An aspartate set among oily neighbours, with an isoleucine on one side and a pair of leucines on the other, is the most distinctive residue of this site. It belongs to a beta-glucuronidase C-terminal domain-containing protein from Polyporales fungi, and the binder facing it is a nanobody. All structures and binding effects described here come from calculation rather than experiment.

Target: MAPLLILPNPRTVMASYYGGILVNNFIGSSGSAEIVELTIPDDNVSGYAAFEGNVLKRAVFINMHAWLLSSTGTRPFVHIDLLSTFSSKTASAKRLIINHADDTQNLTFAGQSFETSDARPTGKISQETIDLTKGLDIRSTEAVLLSF

Starting nanobody: QVQLQESGGGLVQAGGSLRLSCAASGRTYPFNFTGWFRQAPGKEREFVAAINTAEDYIKYVDSVKGRFTISRDNSKNTVYLEMNSLKPEDTAVYYCGAGFLIGNGVNTPSYYKYWGQGTQVTVSS

Predicted complex (target, then binder):
């Protein structure tokens, strides 16, 4: 009798799963979110804002610059000048943390791991208050979800 | 759809003043910055001034600082450019643009998504 097949590469599954978690959190559950793309002067950074009933609810920023296991030196980040981009001066931030773009494990969203046997999250939810007048730093290969 | 309409252009003598208006209609929440740009014949469109919706971020090109003032009236969805001490080199078609941007890109025309038709400003010597 053949042995049970080894499950697919966890990093590939987890990356796709974390992308879905990020998108679901960004869109929200109201069914009425309207999405507006922010114009950002960096070809490898994307930003989007979600409005519900003309009220800004969330924004997401994605730094697509790769940071690899083979990378050396100080990990780069981009600084996004958010001074008065949004009407609010503060936001709650949840981060998608990826240590290296080529990692196969140890991804988290808002401090939680979804690398579990039942895909339910473990770990304490971690989020921070961001002073938007000081902007936002986003490390290579990571994303930030802002809630207003 | 956002629509922008400039007004207030015209002919004025050097040293004179004009006030340009940029009225926005339609859905205004898709943009957070309004900028004034100008284009003289044979030249590229150049940045003049920009203001955000909250009125706490304002930028000018150096050549107009102290002479031009950008402001807005959010109750009318209108942005103004007060132009004082006008010079012949200020002669251009003035355009207002609107975009949903971060502060890093306010002086770059390609980052503004919506544009008006332009209003001519002519400064005679």
């Amino acid at each position: 009798m053949a042995p049970l097949l080894i499950l697919p590469n966890p990093r590939t599954v987890m990356a796709s799963y974390y992308g879905g978690i990020l998108v679901n959190n960004f869109i929200g559950s109201s069914g009425s979110a309207e999405i507006v793309e922010l114009t950002i002067p960096d070809d490898n950074v994307s930003g989007y804002a979600a409005f519900e009933g003309n009220v800004l609810k969330r924004a997401v920023f994605i730094n697509m610059h790769a940071w690899l296991l083979s990378s050396t030196g100080t990990r780069p980040f981009v600084h996004i000048d958010l001074l008065s981009t949004f009407s609010s001066k503060t936001a709650s931030a949840k981060r998608l943390i990826i240590n290296h773009a080529d990692d196969t494990q140890n991804l988290t969203f808002a401090g939680q791991s979804f690398e579990t046997s039942d895909a339910r999250p473990t770990g304490k939810i971690s989020q921070e208050t961001i002073d938007l007048t000081k902007g936002l730093d986003i490390r290579s290969t990571e994303a930030v979800l802002l809630s207003f | 759809q956002v629509q922008l309409q400039e007004s207030g252009g015209g002919l004025v003598q050097a040293g004179g003043s004009l006030r340009l208006s940029c009225a926005a209609s339609g859905r205004t929440y898709p943009f957070n910055f309004t900028g004034w740009f100008r284009q003289a014949p044979g030249k590229e469109r150049e940045f003049v001034a920009a203001i955000n919706t909250a009125e706490d971020y304002i930028k000018y090109v150096d050549s107009v600082k102290g002479r031009f003032t950008i402001s807005r009236d959010n109750s009318k969805n209108t942005v103004y450019l007060e132009m004082n001490s006008l010079k012949p080199e200020d002669t251009a078609v003035y355009y207002c643009g609107a975009g949903f941007l971060i502060g890093n890109g306010v002086n770059t025309p390609s980052y503004y998504k919506y544009w008006g038709q332009g209003t001519q400003v002519t400064v005679s010597s």

Numbering runs sequentially along each chain, without an antibody scheme. The aspartate is target D81, and the site extends from its loop across L38 to P41 and onto strands bearing E34, V36 and F51. The binder's CDR3 covers the middle, with F100 against V36, L38, A49 and F51, and I102 against I40, P41 and I80. In CDR1, R27 and Y29 engage target E34, while N52 and Y57 of CDR2 meet target S84. Each mutant is compared with the parent, the best design up to that point, and every swap is in the binder.

With Y111F in place, the binder is predicted to match the parent. This CDR3 tyrosine rests against target T39 and P41, and phenylalanine does the same. The hydroxyl therefore seems dispensable, and the parent keeps its tyrosine.

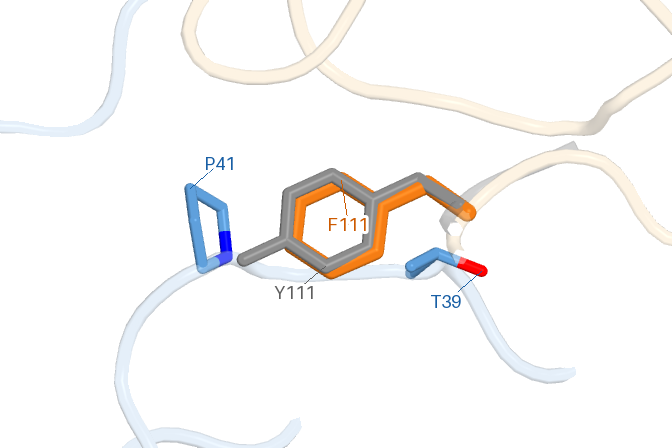
Y111F beside target T39 and P41, with the old side chain gray, the new one orange and target residues blue. Each close-up shows one of several predicted models, with close polar atoms joined by dashes; the discussion ignores those that don't recur across predictions.

If the binder undergoes L101S, its complex with the target is expected to form less readily. L101, in CDR3, only grazes target L38, T39 and T85, and the serine mutant cannot be placed reliably. Such light contact does not explain the loss, though a bulky hydrophobic residue may help shape the loop.

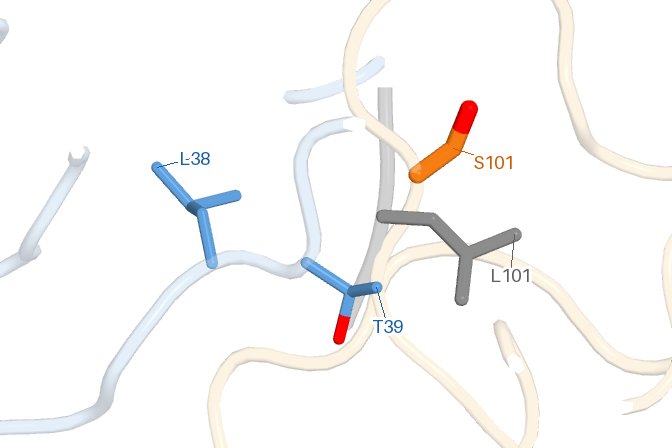
L101S laid onto the parent's pose, near target L38 and T39.

Following G103D, the modelled complex is about as stable as before. The CDR3 glycine makes a backbone-to-backbone hydrogen bond with target D81. Aspartate instead lies against S84 and hydrogen-bonds to its backbone and to T85. One polar attachment apparently compensates for the other, and glycine stays.

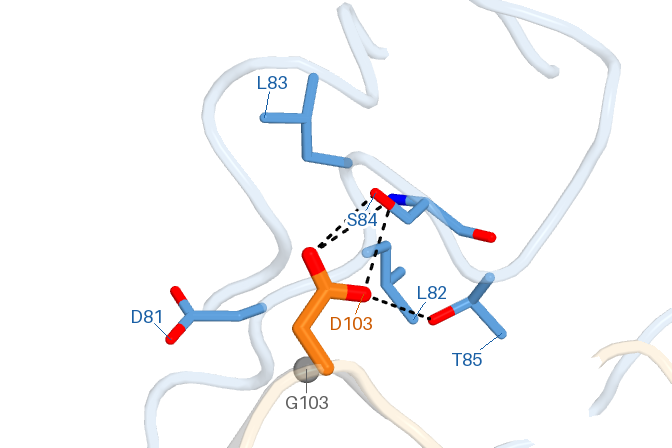
G103D along the target loop from D81 to T85.

Carrying both N52Q and N104K, the binder is predicted to underperform the parent. N52 in CDR2 hydrogen-bonds to the backbone of target S84, while N104 in CDR3 touches P41 and bonds to the backbone of D81. Longer side chains could upset either bond, but the mutant's pose is uncertain and neither swap can be blamed alone.

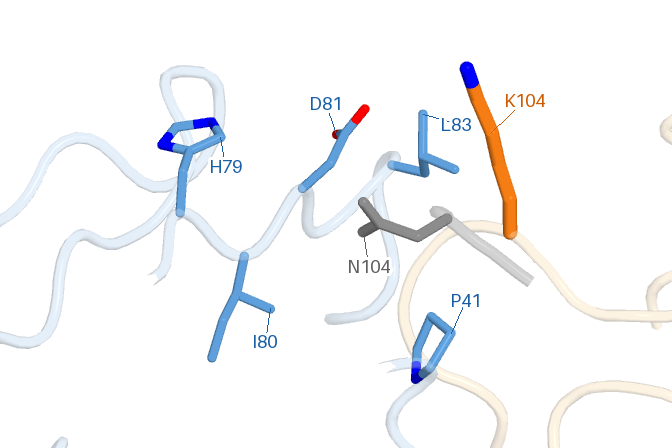
N104K with target P41, I80, D81 and L83.

With D56Q, the complex is expected to form about as readily as the parent's. D56 of CDR2 brushes target K89, and glutamine brushes F86 and S87 instead. A charge this peripheral probably contributes little, and the swap is not kept.

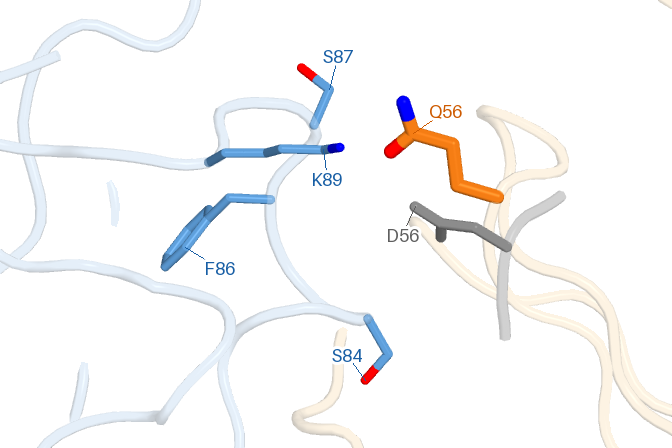
D56Q near target F86, S87 and K89.

After L101D, the computed complex is far less stable. The leucine's faint contacts with target L38, T39 and T85 give way to a model with no dependable pose. Aspartate fares worse than serine did, plausibly because a charge is harder still to accommodate where the loop prefers a hydrocarbon.

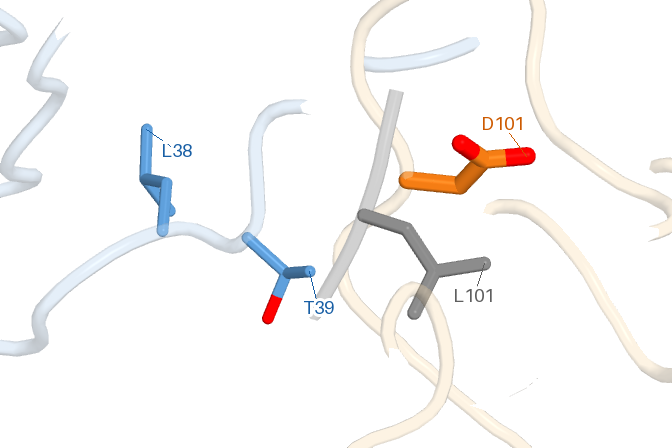
L101D next to target L38 and T39.

With F100I and N104H together, the binder is predicted to fall short of the parent. F100 spreads its ring over target V36, L38, A49 and F51, and its backbone bonds to that of T39. Isoleucine may cover this patch poorly, and histidine may forfeit the bond from N104 to D81. The mutant's placement is too uncertain to tell.

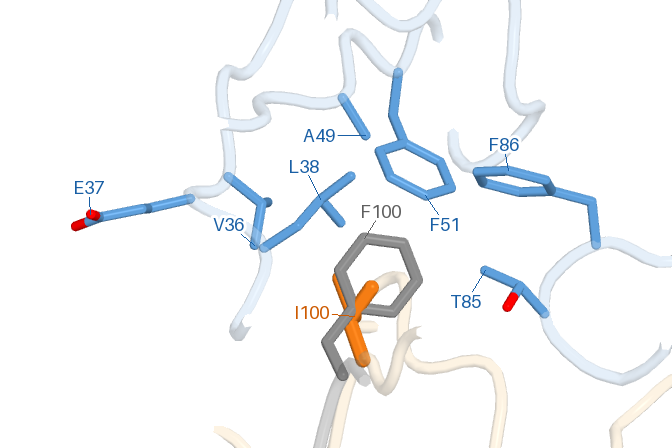
F100I at the target patch of V36, L38, A49 and F51.

If the binder undergoes I102V, the complex is expected to form more readily. Isoleucine contacts target I40, P41 and I80, whereas valine contacts L38, I40 and I80 and adds a backbone-to-backbone hydrogen bond with T39. Losing a methyl group may let the loop settle closer while remaining hydrophobic. This mutant becomes the parent.

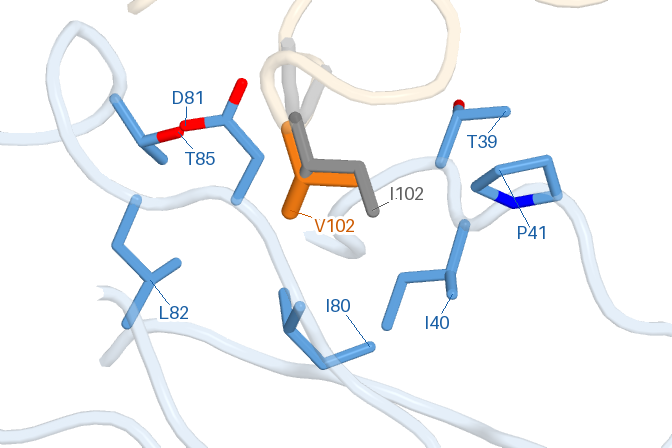
I102V among target T39, I40, P41 and I80.

Following V102N and G103I, the modelled complex is much less stable, and its geometry is unresolved. Asparagine puts a polar amide where valine meets target L38, I40 and I80. Isoleucine adds branched bulk where glycine's backbone bonds to D81. Either could be costly, and their effects cannot be separated.

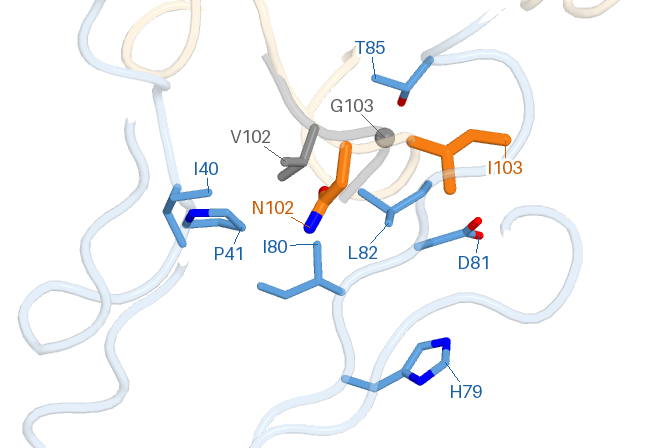
V102N and G103I with target I40, P41, I80 and D81.

Bearing F100S and G105K, the binder is predicted to do worse than the parent. Serine keeps the backbone bond to target T39, but of the ring's hydrophobic partners it retains only L38. Lysine, further along CDR3, leans on P41, which glycine scarcely reaches. Binder Y29 also loses V36, and N104 loses P41. The uncovered patch is a likely cause, although the pairing leaves that unproven.

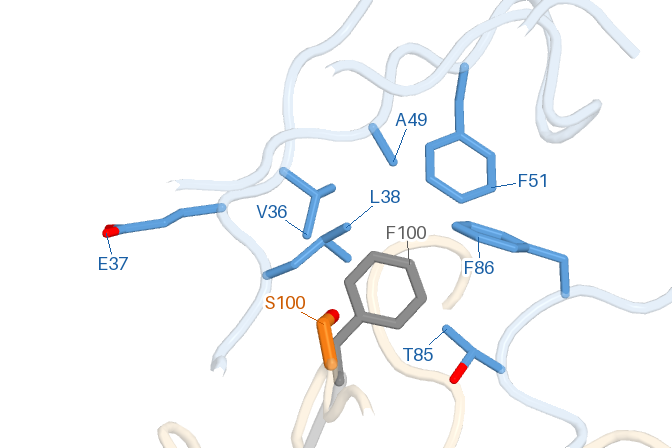
F100S facing target V36, L38, A49 and F51.

Given G105L, the complex is expected to form about as readily as before. Leucine reaches target T39, I40 and P41, well beyond glycine's slight touch, but binder N104 and Y111 both lose their hold on P41. The new contacts seem merely to displace old ones, and glycine remains.

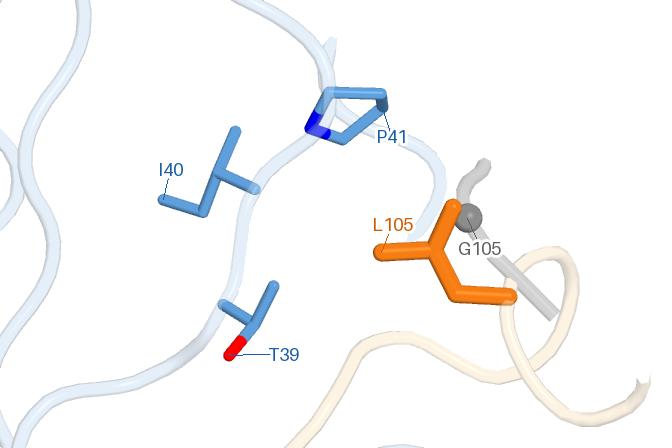
G105L against target T39, I40 and P41.

Following Y29V and G103Y, the computed complex is less stable. In CDR1, valine preserves the tyrosine's contact with target V36. At 103, the new ring lies against D81 and the backbone hydrogen bond disappears. Unlike aspartate earlier, tyrosine supplies no replacement bond, which may matter, though the smaller residue at 29 could share the blame.

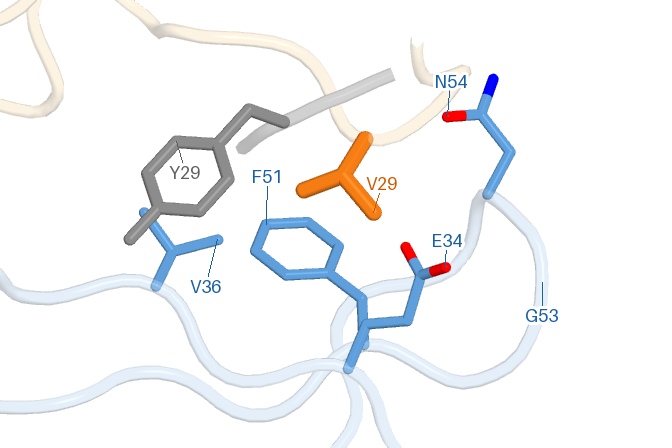
Y29V near target E34, V36, F51 and N54, with the old binder laid onto the new pose.

With Y57H in place, the binder is predicted to perform on a par with the parent. Histidine sits against target S84 just as the CDR2 tyrosine does, so a smaller, more polar ring appears adequate. The parent is unchanged.

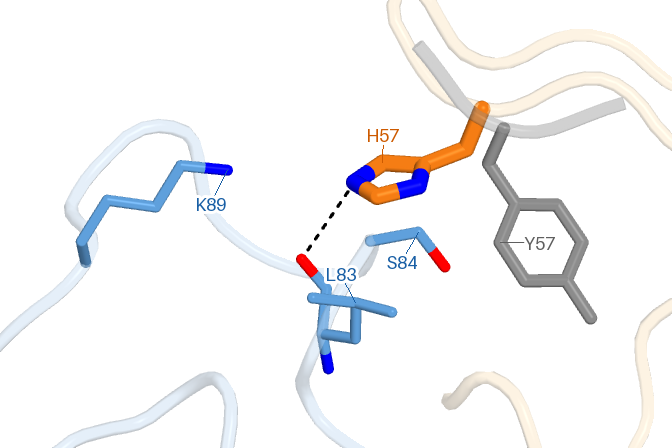
Y57H beside target L83, S84 and K89.

If the binder undergoes Y57S, the complex is expected to form about equally readily. Serine hardly reaches target S84, so the ring's contact is mostly gone with no evident penalty. Position 57 seems to bear little load, and tyrosine stays by default.

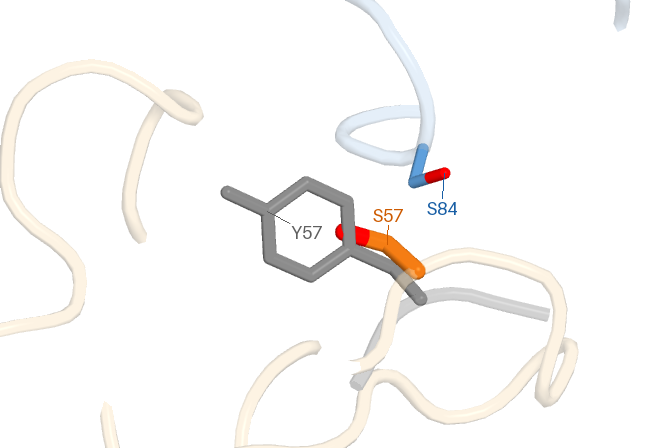
Y57S opposite target S84.

Following N104R, the modelled complex is far more stable. Asparagine touches target P41 and D81 and bonds to the D81 backbone, whereas arginine forms a salt bridge with the D81 side chain and lies along L83. Binder G103 also gains a hydrogen bond involving the backbone with T85, as does Y111 with T39. A long chain ending in a charge plausibly suits an acid with oily neighbours. The earlier lysine mutant lost ground, but it also carried N52Q, so whether charge alone suffices is unknown. N104R passes into the parent.

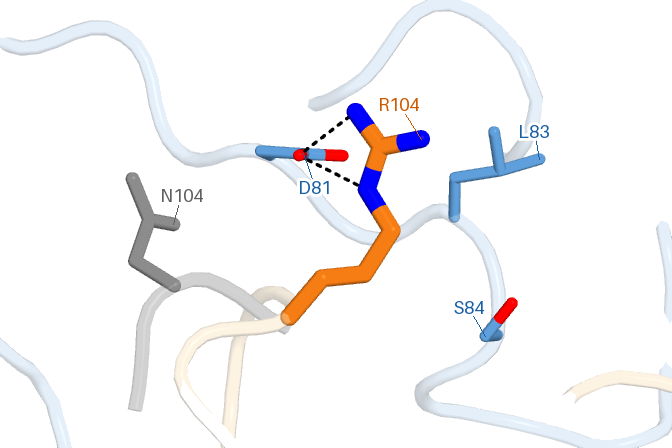
N104R with target D81, L83 and S84, the old binder laid onto the new pose.

With P30A and L101I together, the binder is predicted to outperform the parent. In CDR1, proline touches target F51, while alanine touches V36. Binder Y29 gains contact with E34 and F51, and R27 bonds to the backbone of I35, although Y111 loses its new bond to T39. Isoleucine, like leucine, only skims T39 and T85 and keeps position 101 hydrophobic. Removing proline may let CDR1 resettle, but neither swap is tested alone. Both are carried forward.

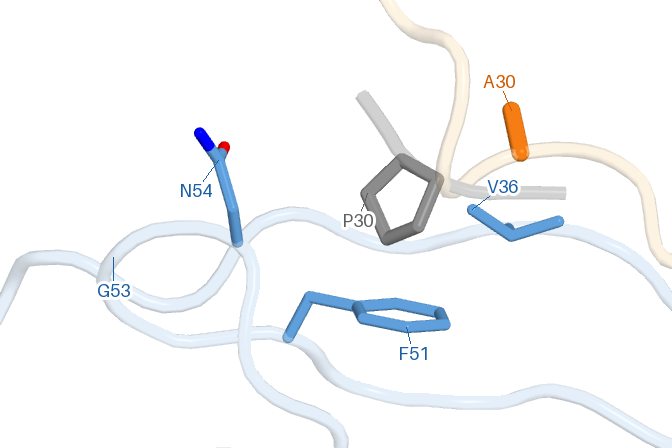
P30A near target V36, F51 and N54.

If the binder undergoes Y29M, the complex is expected to form about as readily as the parent's. Tyrosine spans target E34, V36, F51 and N54, while methionine keeps only F51. The contacts do not explain why this shrinkage costs so little, and tyrosine is retained.

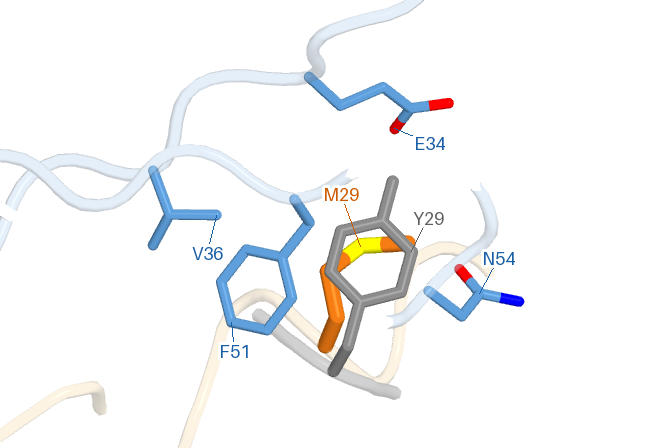
Y29M among target E34, V36, F51 and N54.

The best design overall carries P30A, L101I, I102V and N104R. It is predicted to bind far better than the starting nanobody, with a confidently modelled interface.

Final nanobody: QVQLQESGGGLVQAGGSLRLSCAASGRTYAFNFTGWFRQAPGKEREFVAAINTAEDYIKYVDSVKGRFTISRDNSKNTVYLEMNSLKPEDTAVYYCGAGFIVGRGVNTPSYYKYWGQGTQVTVSS

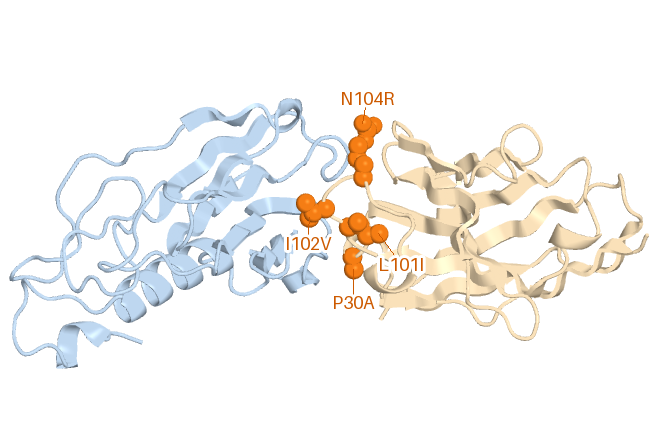
The whole final complex, with the target pale blue, the binder pale orange and the side chains that differ from the start as orange spheres.

The predictions favor a binder that lays a hydrophobic CDR3 across the site and fastens it by backbone hydrogen bonds to target T39 and D81. Binder position 100 appears to want an aromatic ring, which in the final model covers V36, L38, F51 and F86. Position 102 does best with a compact valine beside L38 and I40, and position 101 with leucine or isoleucine despite its slight contact. Glycine serves at 103, where aspartate is also tolerated.

Arginine at 104 brings the largest predicted gain. The final model shows it against target L83 without the D81 salt bridge, so its reach may matter as well as its charge. That model instead has a salt bridge from binder K113 to target E37, which no mutant tests. Binder positions 29, 56, 57, 105 and 111 accept some substitution without benefit, and alanine at 30 is favored in company with L101I.

The predictions argue most clearly against a small polar or acidic residue at 101. Less certainly, since the evidence comes from paired swaps, they discourage removing the ring at 100, making 102 polar or crowding 103 with a large side chain.